# Designing a minibinder against a DUF2147 domain-containing protein

The surface this binder covers is a stretch of beta strands and neighbouring loops, where aromatic and aliphatic side chains lie among polar and charged ones. It belongs to a DUF2147 domain-containing protein from Bacteroidota. The 67-residue binder meets it with two helices and a C-terminal loop.

Target sequence: MDNINFGWRSLHQGKLTTMLLGFLFLSLTLTAQSSKTAIVGTWLNQEKAAKVEIYQQEEKFFGKIVWLKEPNENGKPKTDNKNPDKSKNSDPIIGLVMLKDFEFDGKSTWENGTIYDARSGKTYSCYLTLQADNTLKVRGYMGISLFGQTNIWTKTN

Starting binder: MTNKELQKAEDEGGIPLLEYLMEKAEELALEYKRKGDDEKYKHFAELYNYIKRRYEETIEMQGLFDF

In silico complex, binder last:
């Protein structure tokens, strides 16, 4: 009568449980990568003073101002009046395409693009990184990325 | 400055790193001035001025996101 040998179940269950947990852990190790369209949509800047709509056009990504907290200056709509192209100096800031020519890197960064600063009329190199918390790191820079400024944008409706 | 401190400075916009580099270039310029080494004094004084200009331009970019 074999009613006293339960030891084999304990040993076999332990090894099976360990192997099963190992398989579950391996099956959950996915490489997290953003899709190239993950940045498409409307973003609120860190200061909550502007909304920028990011969109794809052909292989590249662009951004236009779609909302300003303070859209007027001296009772009139803000204009692109510092633009080096004088034919654009009466154009409104709302609708301005200020992010241009970004290319997805296959992971979480859109790079090789530019950001235009309508307040100075200057254009800077720029990259956009989608962060783990789904915020967008926007970094404009001169020459190398060290000489730059960062702004953290939040997706909005 | 350590590698961890450099990564943190870059994540914080790079301003602390530029300030550190300016400070070190100034220290070296003053050290060589005290030693009477005019060539090295000029070299590090020019490096200081270069970094200072880049720093001032970087500070001026703070309005880049003020629409």
């Amino acid at each position: 009568m074999d009613n006293i040998n339960f030891g084999w179940r304990s040993l076999h269950q332990g090894k099976l449980t360990t192997m099963l947990l190992g398989f579950l852990f391996l099956s959950l190790t996915l490489t997290a990568q953003s899709s190239k369209t993950a940045i498409v949509g409307t973003w609120l800047n860190q200061e909550k003073a502007a909304k920028v709509e990011i969109y794809q056009q052909e292989e590249k990504f662009f951004g236009k101002i779609v909302w300003l907290k303070e859209p007027n200056e001296n009772g009139k709509p803000k204009t692109d009046n510092k633009n080096p192209d004088k034919s654009k100096n009466s154009d409104p800031i709302i609708g301005l395409v200020m992010l241009k020519d970004f290319e997805f890197d296959g992971k979480s960064t859109w790079e090789n693009g530019t950001i235009y600063d309508a307040r100075s009329g200057k254009t800077y190199s720029c990259y956009l990184t989608l962060q783990a918390d789904n915020t967008l790191k926007v970094r404009g820079y001169m020459g190398i990325s060290l000489f730059g400024q960062t702004n953290i944008w939040t997706k909005t409706n | 400055m350590t590698n961890k401190e450099l990564q943190k400075a870059e994540d914080e916009g790079g301003i602390p790193l530029l300030e550190y580099l300016m400070e070190k270039a100034e220290e070296l310029a003053l050290e060589y001035k005290r030693k009477g080494d005019d060539e090295k004094y000029k070299h590090f004084a020019e490096l200081y001025n270069y970094i200072k200009r880049r720093y001032e331009e970087t500070i001026e970019m703070q309005g880049l996101f003020d629409f």

None of these binders was made or assayed, so all structures and outcomes are computed predictions. Each variant is compared with the template, the best design so far, and its replacements carry forward only if it becomes the new template. Replacements always refer to the binder.

## Variant 1

Problem: In helix 2, M61 lies against target Y124, G140, Y141 and G148, while Q62 grazes target Q149. What does M61->R + Q62->E do?

Solution: Predicted binding is greatly reduced, and no reliable pose emerges. A charge probably suits methionine's largely nonpolar site poorly, though either replacement could contribute.

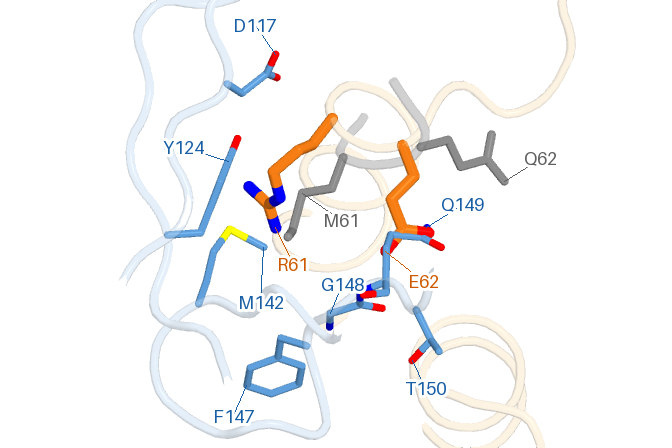
M61->R + Q62->E laid onto the earlier pose, with old side chains gray, new ones orange and target residues, including Y124 and Q149, blue. In every panel, a dashed line is a polar contact in that particular model; the text follows the consensus of the predictions, so the two can differ.

## Variant 2

Problem: In helix 1, D11 brushes target K137 and L17 rests on target L146. How does D11->N + L17->F fare?

Solution: Predicted binding is essentially unchanged, and the template stays. Asparagine only skims target K137 and T150, while phenylalanine keeps the hydrophobic contact with no evident benefit from its size.

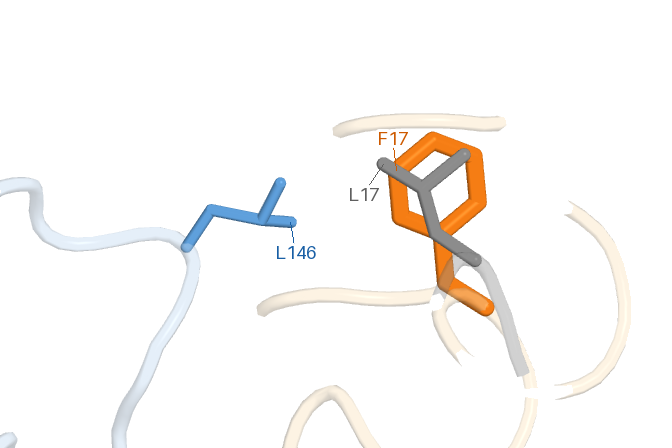
L17->F beside target L146.

## Variant 3

Problem: In the binder's loop, L64 contacts target I115, D117 and Y124. F65 nestles among target I115, V138, Q149, T150, N151 and W153. What follows from L64->M + F65->H?

Solution: The variant is predicted to bind worse and cannot be placed with confidence. Histidine, smaller and more polar, may fill phenylalanine's pocket poorly, but its effect is not isolated.

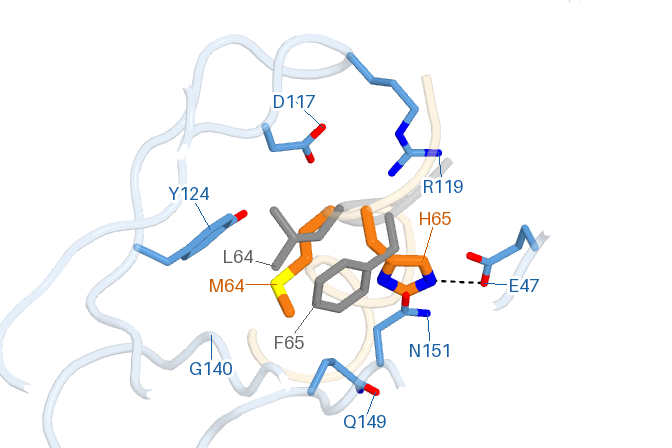
L64->M + F65->H near target Y124, Q149 and N151.

## Variant 4

Problem: R54 in helix 2 leans on target F147, and loop residue L64 on target I115, D117 and Y124. What is the effect of R54->I + L64->Q?

Solution: The pair is predicted to be harmful. The binder shifts, and although isoleucine still meets target F147, glutamine only grazes target D117, R119 and S120. Losing leucine's nonpolar packing is a likely cost.

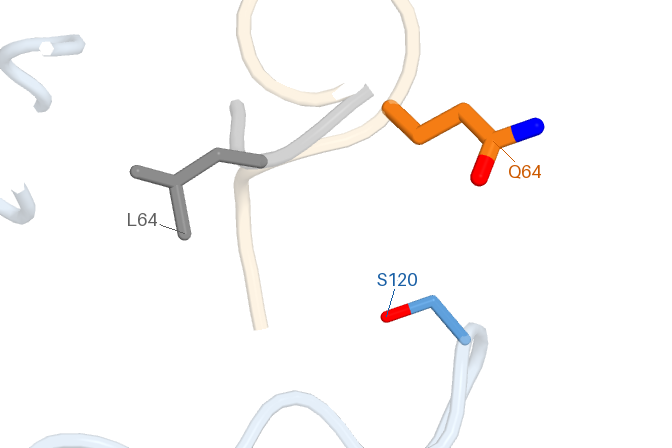
L64->Q near target S120, with the old binder laid onto the new pose.

## Variant 5

Problem: Binder F65 occupies its pocket, while the terminal F67 contacts target N45, A50, I65, L68 and M98. What happens with F65->I + F67->T?

Solution: These replacements are predicted to diminish binding, leaving the pose uncertain. Removing both rings plausibly leaves two hydrophobic sites underfilled.

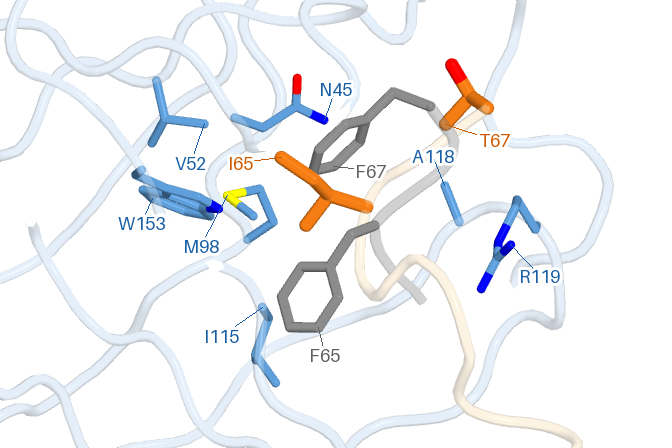
F65->I + F67->T near target M98, I115 and W153.

## Variant 6

Problem: L18 in helix 1 touches target L146 and F147, and G63, ending helix 2, skims target D117 and R119. How does L18->V + G63->A compare?

Solution: The pair is predicted to be tolerated, without displacing the template. Valine retains both hydrophobic partners and alanine just reaches target D117, so these modest size changes appear to fit.

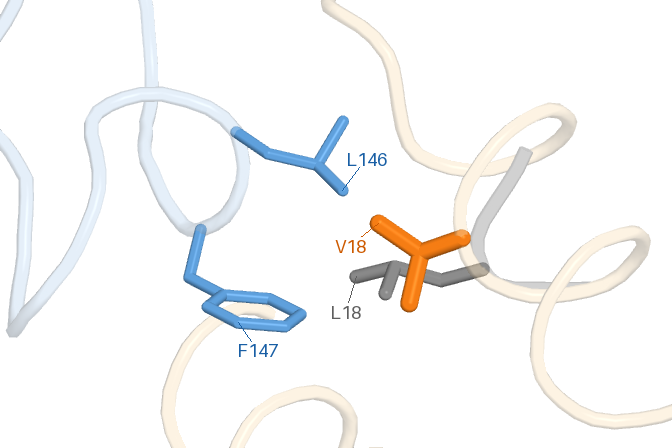
L18->V beside target L146 and F147.

## Variant 7

Problem: In helix 1, G14 lightly touches target R139 and L146, and L18 covers target L146 and F147. What does G14->N + L18->R do?

Solution: Predicted binding is reduced. The pose moves, asparagine finds no lasting partner, and arginine keeps only target L146. This greasy target loop may disfavor a charge, though losing glycine could also matter.

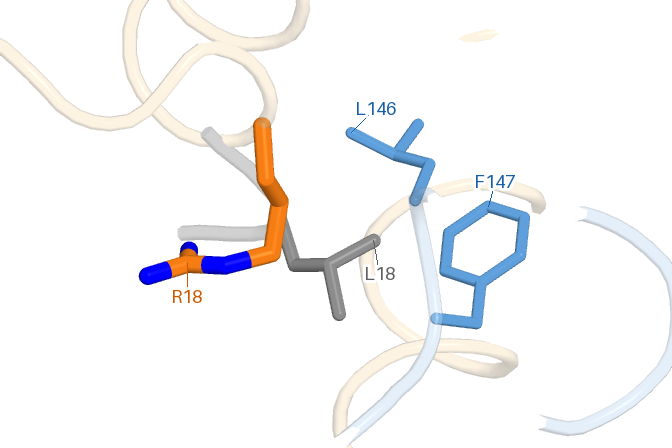
L18->R beside target L146 and F147.

## Variant 8

Problem: Binder L64 and F65 both touch target I115 from adjoining sites. What is expected of L64->V + F65->H?

Solution: The combination is predicted to be damaging, with no dependable pose. Histidine is shared with variant 3 and is a reasonable suspect, but both variants also remove the leucine.

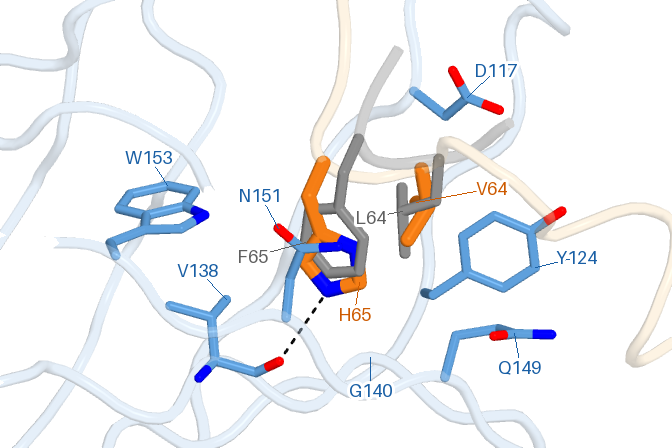
L64->V + F65->H near target Y124, V138 and W153.

## Variant 9

Problem: D11 in helix 1 grazes target K137. T58 in helix 2 sits against target G148 and makes a backbone hydrogen bond with target Q149. How does D11->N + T58->L fare?

Solution: Predicted binding is greatly improved, and this becomes the template. Asparagine packs against and hydrogen-bonds with target Q149 and T150, while leucine meets target M142 and F147. Binder Q7 and E10 also gain hydrogen bonds to target T150. Since D11->N brings no gain in variant 2, leucine's hydrophobic fit may be decisive, perhaps helping helix 1 settle where asparagine can bond.

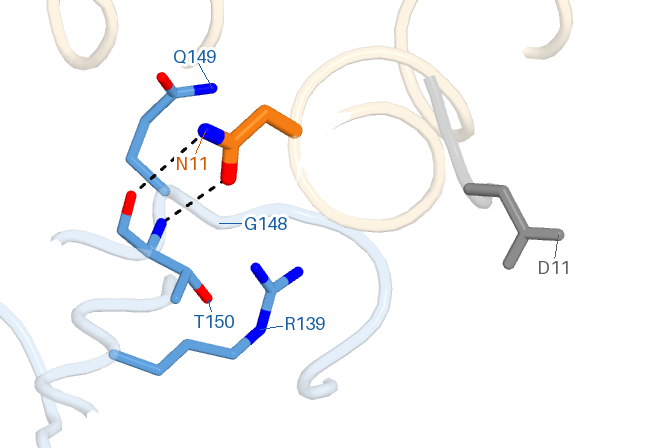
D11->N near target R139, Q149 and T150, with the old binder laid onto the new pose.

## Variant 10

Problem: Q7 in helix 1 hydrogen-bonds to target Q46 and T150, and F65 fills the pocket by target V138 and W153. What follows from Q7->A + F65->Y?

Solution: The pair is predicted to be advantageous and is carried forward. Alanine fits against target T150 and I152, and binder N3 gains contacts with target Q131 and D133. Tyrosine preserves the ring's packing and adds hydrogen bonds to the backbone of target V138, G140 and Q149. Either closer helix packing or the new bonds could explain the gain.

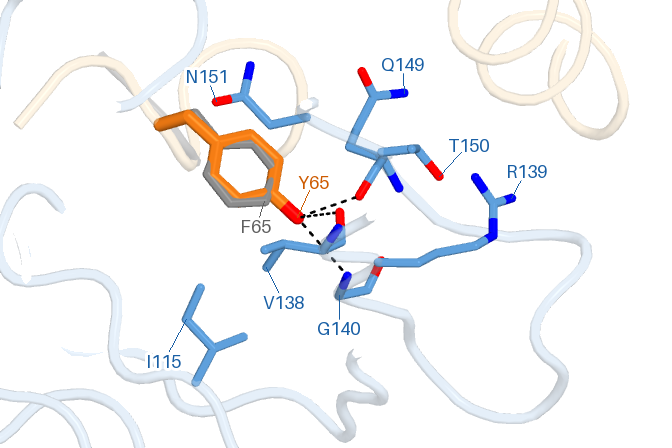
F65->Y among target V138, G140 and Q149.

## Variant 11

Problem: G13 in helix 1 skims target L146, while M61 now contacts target Y124, Y141 and M142. What does G13->L + M61->I do?

Solution: This variant is predicted to bind worse. Leucine gains packing against target L146, while isoleucine trades target M142 for G148. A branched side chain may fit less well than flexible methionine, although the added bulk at binder position 13 could share the blame.

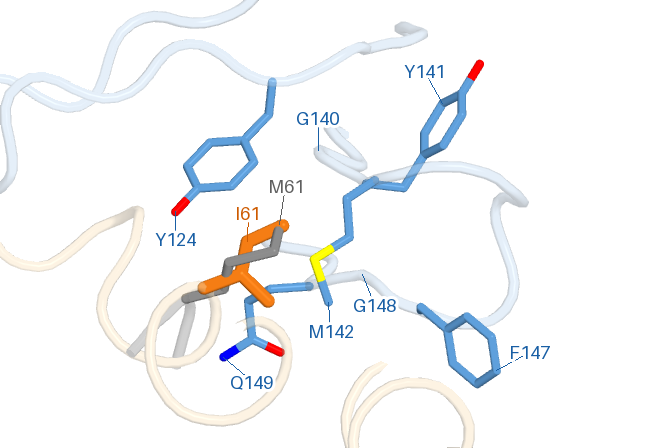
M61->I near target Y124, Y141, M142 and G148.

## Variant 12

Problem: In helix 1, K4 rests on target Q46 and I152, and N11 hydrogen-bonds with target R139, Q149 and T150. What happens with K4->I + N11->Y?

Solution: The pair is predicted to be severely damaging. Isoleucine makes no stable contact, and tyrosine retains only packing against target Q149. The loss of asparagine's compact hydrogen-bond network probably matters, alongside the lost lysine contacts.

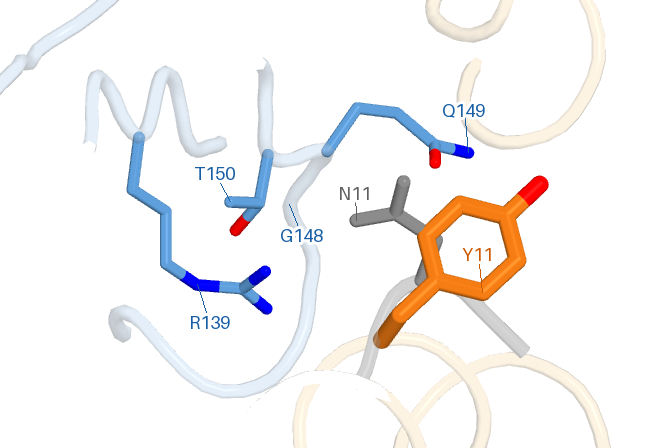
N11->Y near target R139, Q149 and T150.

## Variant 13

Problem: D38 in helix 2 has no regular target partner, while Y65 bonds to the target backbone inside its pocket. How does D38->K + Y65->F compare?

Solution: The change is predicted to be harmless, and the template is retained. Lysine makes no lasting contact, and phenylalanine keeps the packing without the hydroxyl's bonds. This suggests that the ring matters more than the hydroxyl, and that Q7->A may contribute in variant 10.

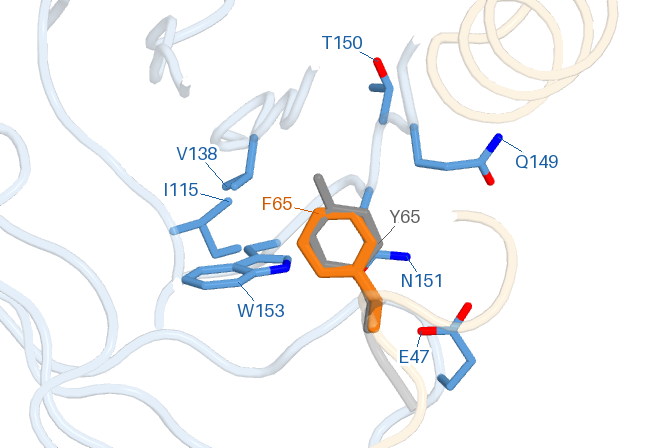
Y65->F among target I115, V138 and W153.

## Variant 14

Problem: In helix 2, M61 touches target Y124, Y141 and M142, and G63 has a backbone hydrogen bond with target R119. What is the effect of M61->L + G63->E?

Solution: Predicted binding is reduced, even though glutamate forms a salt bridge with target R119. Leucine exchanges target Y141 and M142 for G148 and Q149. Methionine's reach again seems useful, though a cost from replacing the helix-ending glycine cannot be excluded.

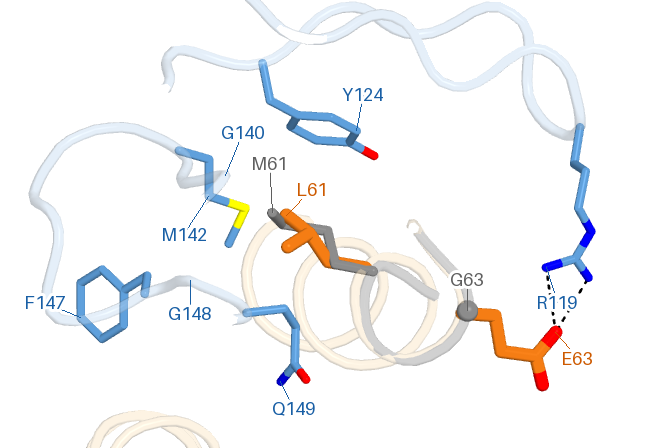
M61->L + G63->E near target R119, Y124 and M142.

## Variant 15

Problem: L58 in helix 2 now lies on target F147 and G148, and Y65 both packs and hydrogen-bonds in its pocket. What does L58->Q + Y65->F do?

Solution: The pair is predicted to diminish binding. Glutamine bonds to the backbone of target F147 and G148, and phenylalanine keeps the ring contacts. Because Y65->F is tolerated in variant 13, L58->Q is the likelier cause, suggesting that nonpolar packing is worth more here than hydrogen bonds.

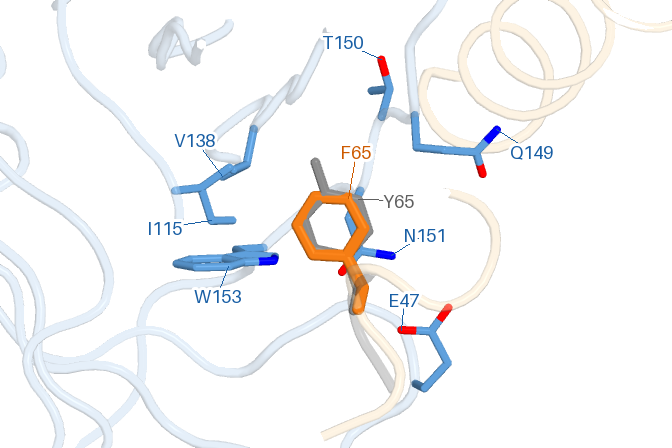
Y65->F among target V138, Q149 and W153.

## Variant 16

Problem: E10 in helix 1 forms salt bridges with target K137 and R139, and the ring of Y65 sits by target I115, V138 and W153. How does E10->Y + Y65->Q fare?

Solution: The variant is predicted to bind far worse. Tyrosine hydrogen-bonds to target Y127 and K137, and glutamine to target V138, Q149 and W153. These bonds apparently cannot make up for losing both the charge pairing and the pocket's aromatic ring.

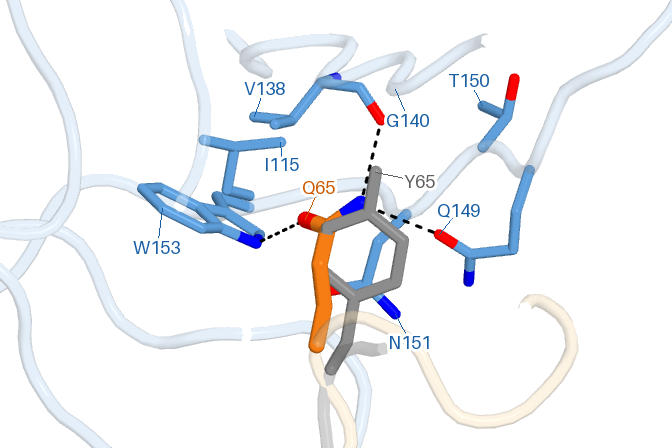
Y65->Q among target V138, Q149 and W153.

## Variant 17

Problem: G13 in helix 1 grazes target L146, and R53 in helix 2 has no persistent target contact. What follows from G13->A + R53->A?

Solution: The pair is predicted to boost binding and joins the template. Neither alanine gains a partner, and although binder N3 picks up target I152, the contacts do not readily explain the result. Alanine may stabilize the helix, particularly in place of glycine.

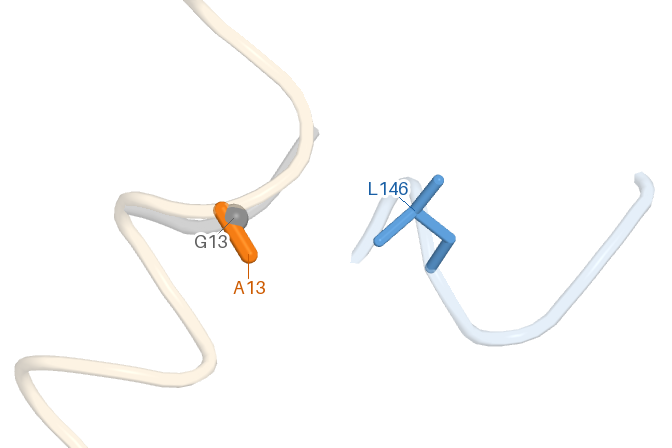
G13->A beside target L146.

## What this target wants from a binder

The best design overall is variant 17, carrying Q7->A + D11->N + G13->A + R53->A + T58->L + F65->Y. It is predicted to bind far better than the start, with a confidently modelled interface.

Final binder: MTNKELAKAENEAGIPLLEYLMEKAEELALEYKRKGDDEKYKHFAELYNYIKARYEELIEMQGLYDF

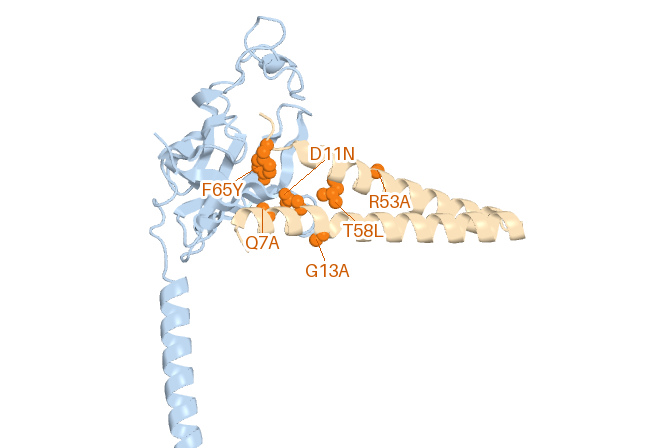
The whole final complex, with the target pale blue, the binder pale orange and side chains that differ from the start as orange spheres.

In the binder's loop, the predictions favor leucine at 64, tyrosine or phenylalanine at 65, and phenylalanine at 67. In helix 2, they favor leucine at 58 against target F147 and flexible methionine at 61 against target Y124, Y141 and M142. Helix 1 does best with glutamate at 10 facing target K137 and R139, asparagine at 11 bonding to target Q149 and T150, small alanines at 7 and 13, and hydrophobic side chains at 17 and 18.

The predictions disfavor variants with strongly polar side chains at binder positions 18, 58, 61, 64 or 65, branching at 61, or a bulky ring at 11. Because replacements come in pairs, these preferences remain inferences. Across them, extra hydrogen bonds or salt bridges seldom appear to repay lost hydrophobic packing.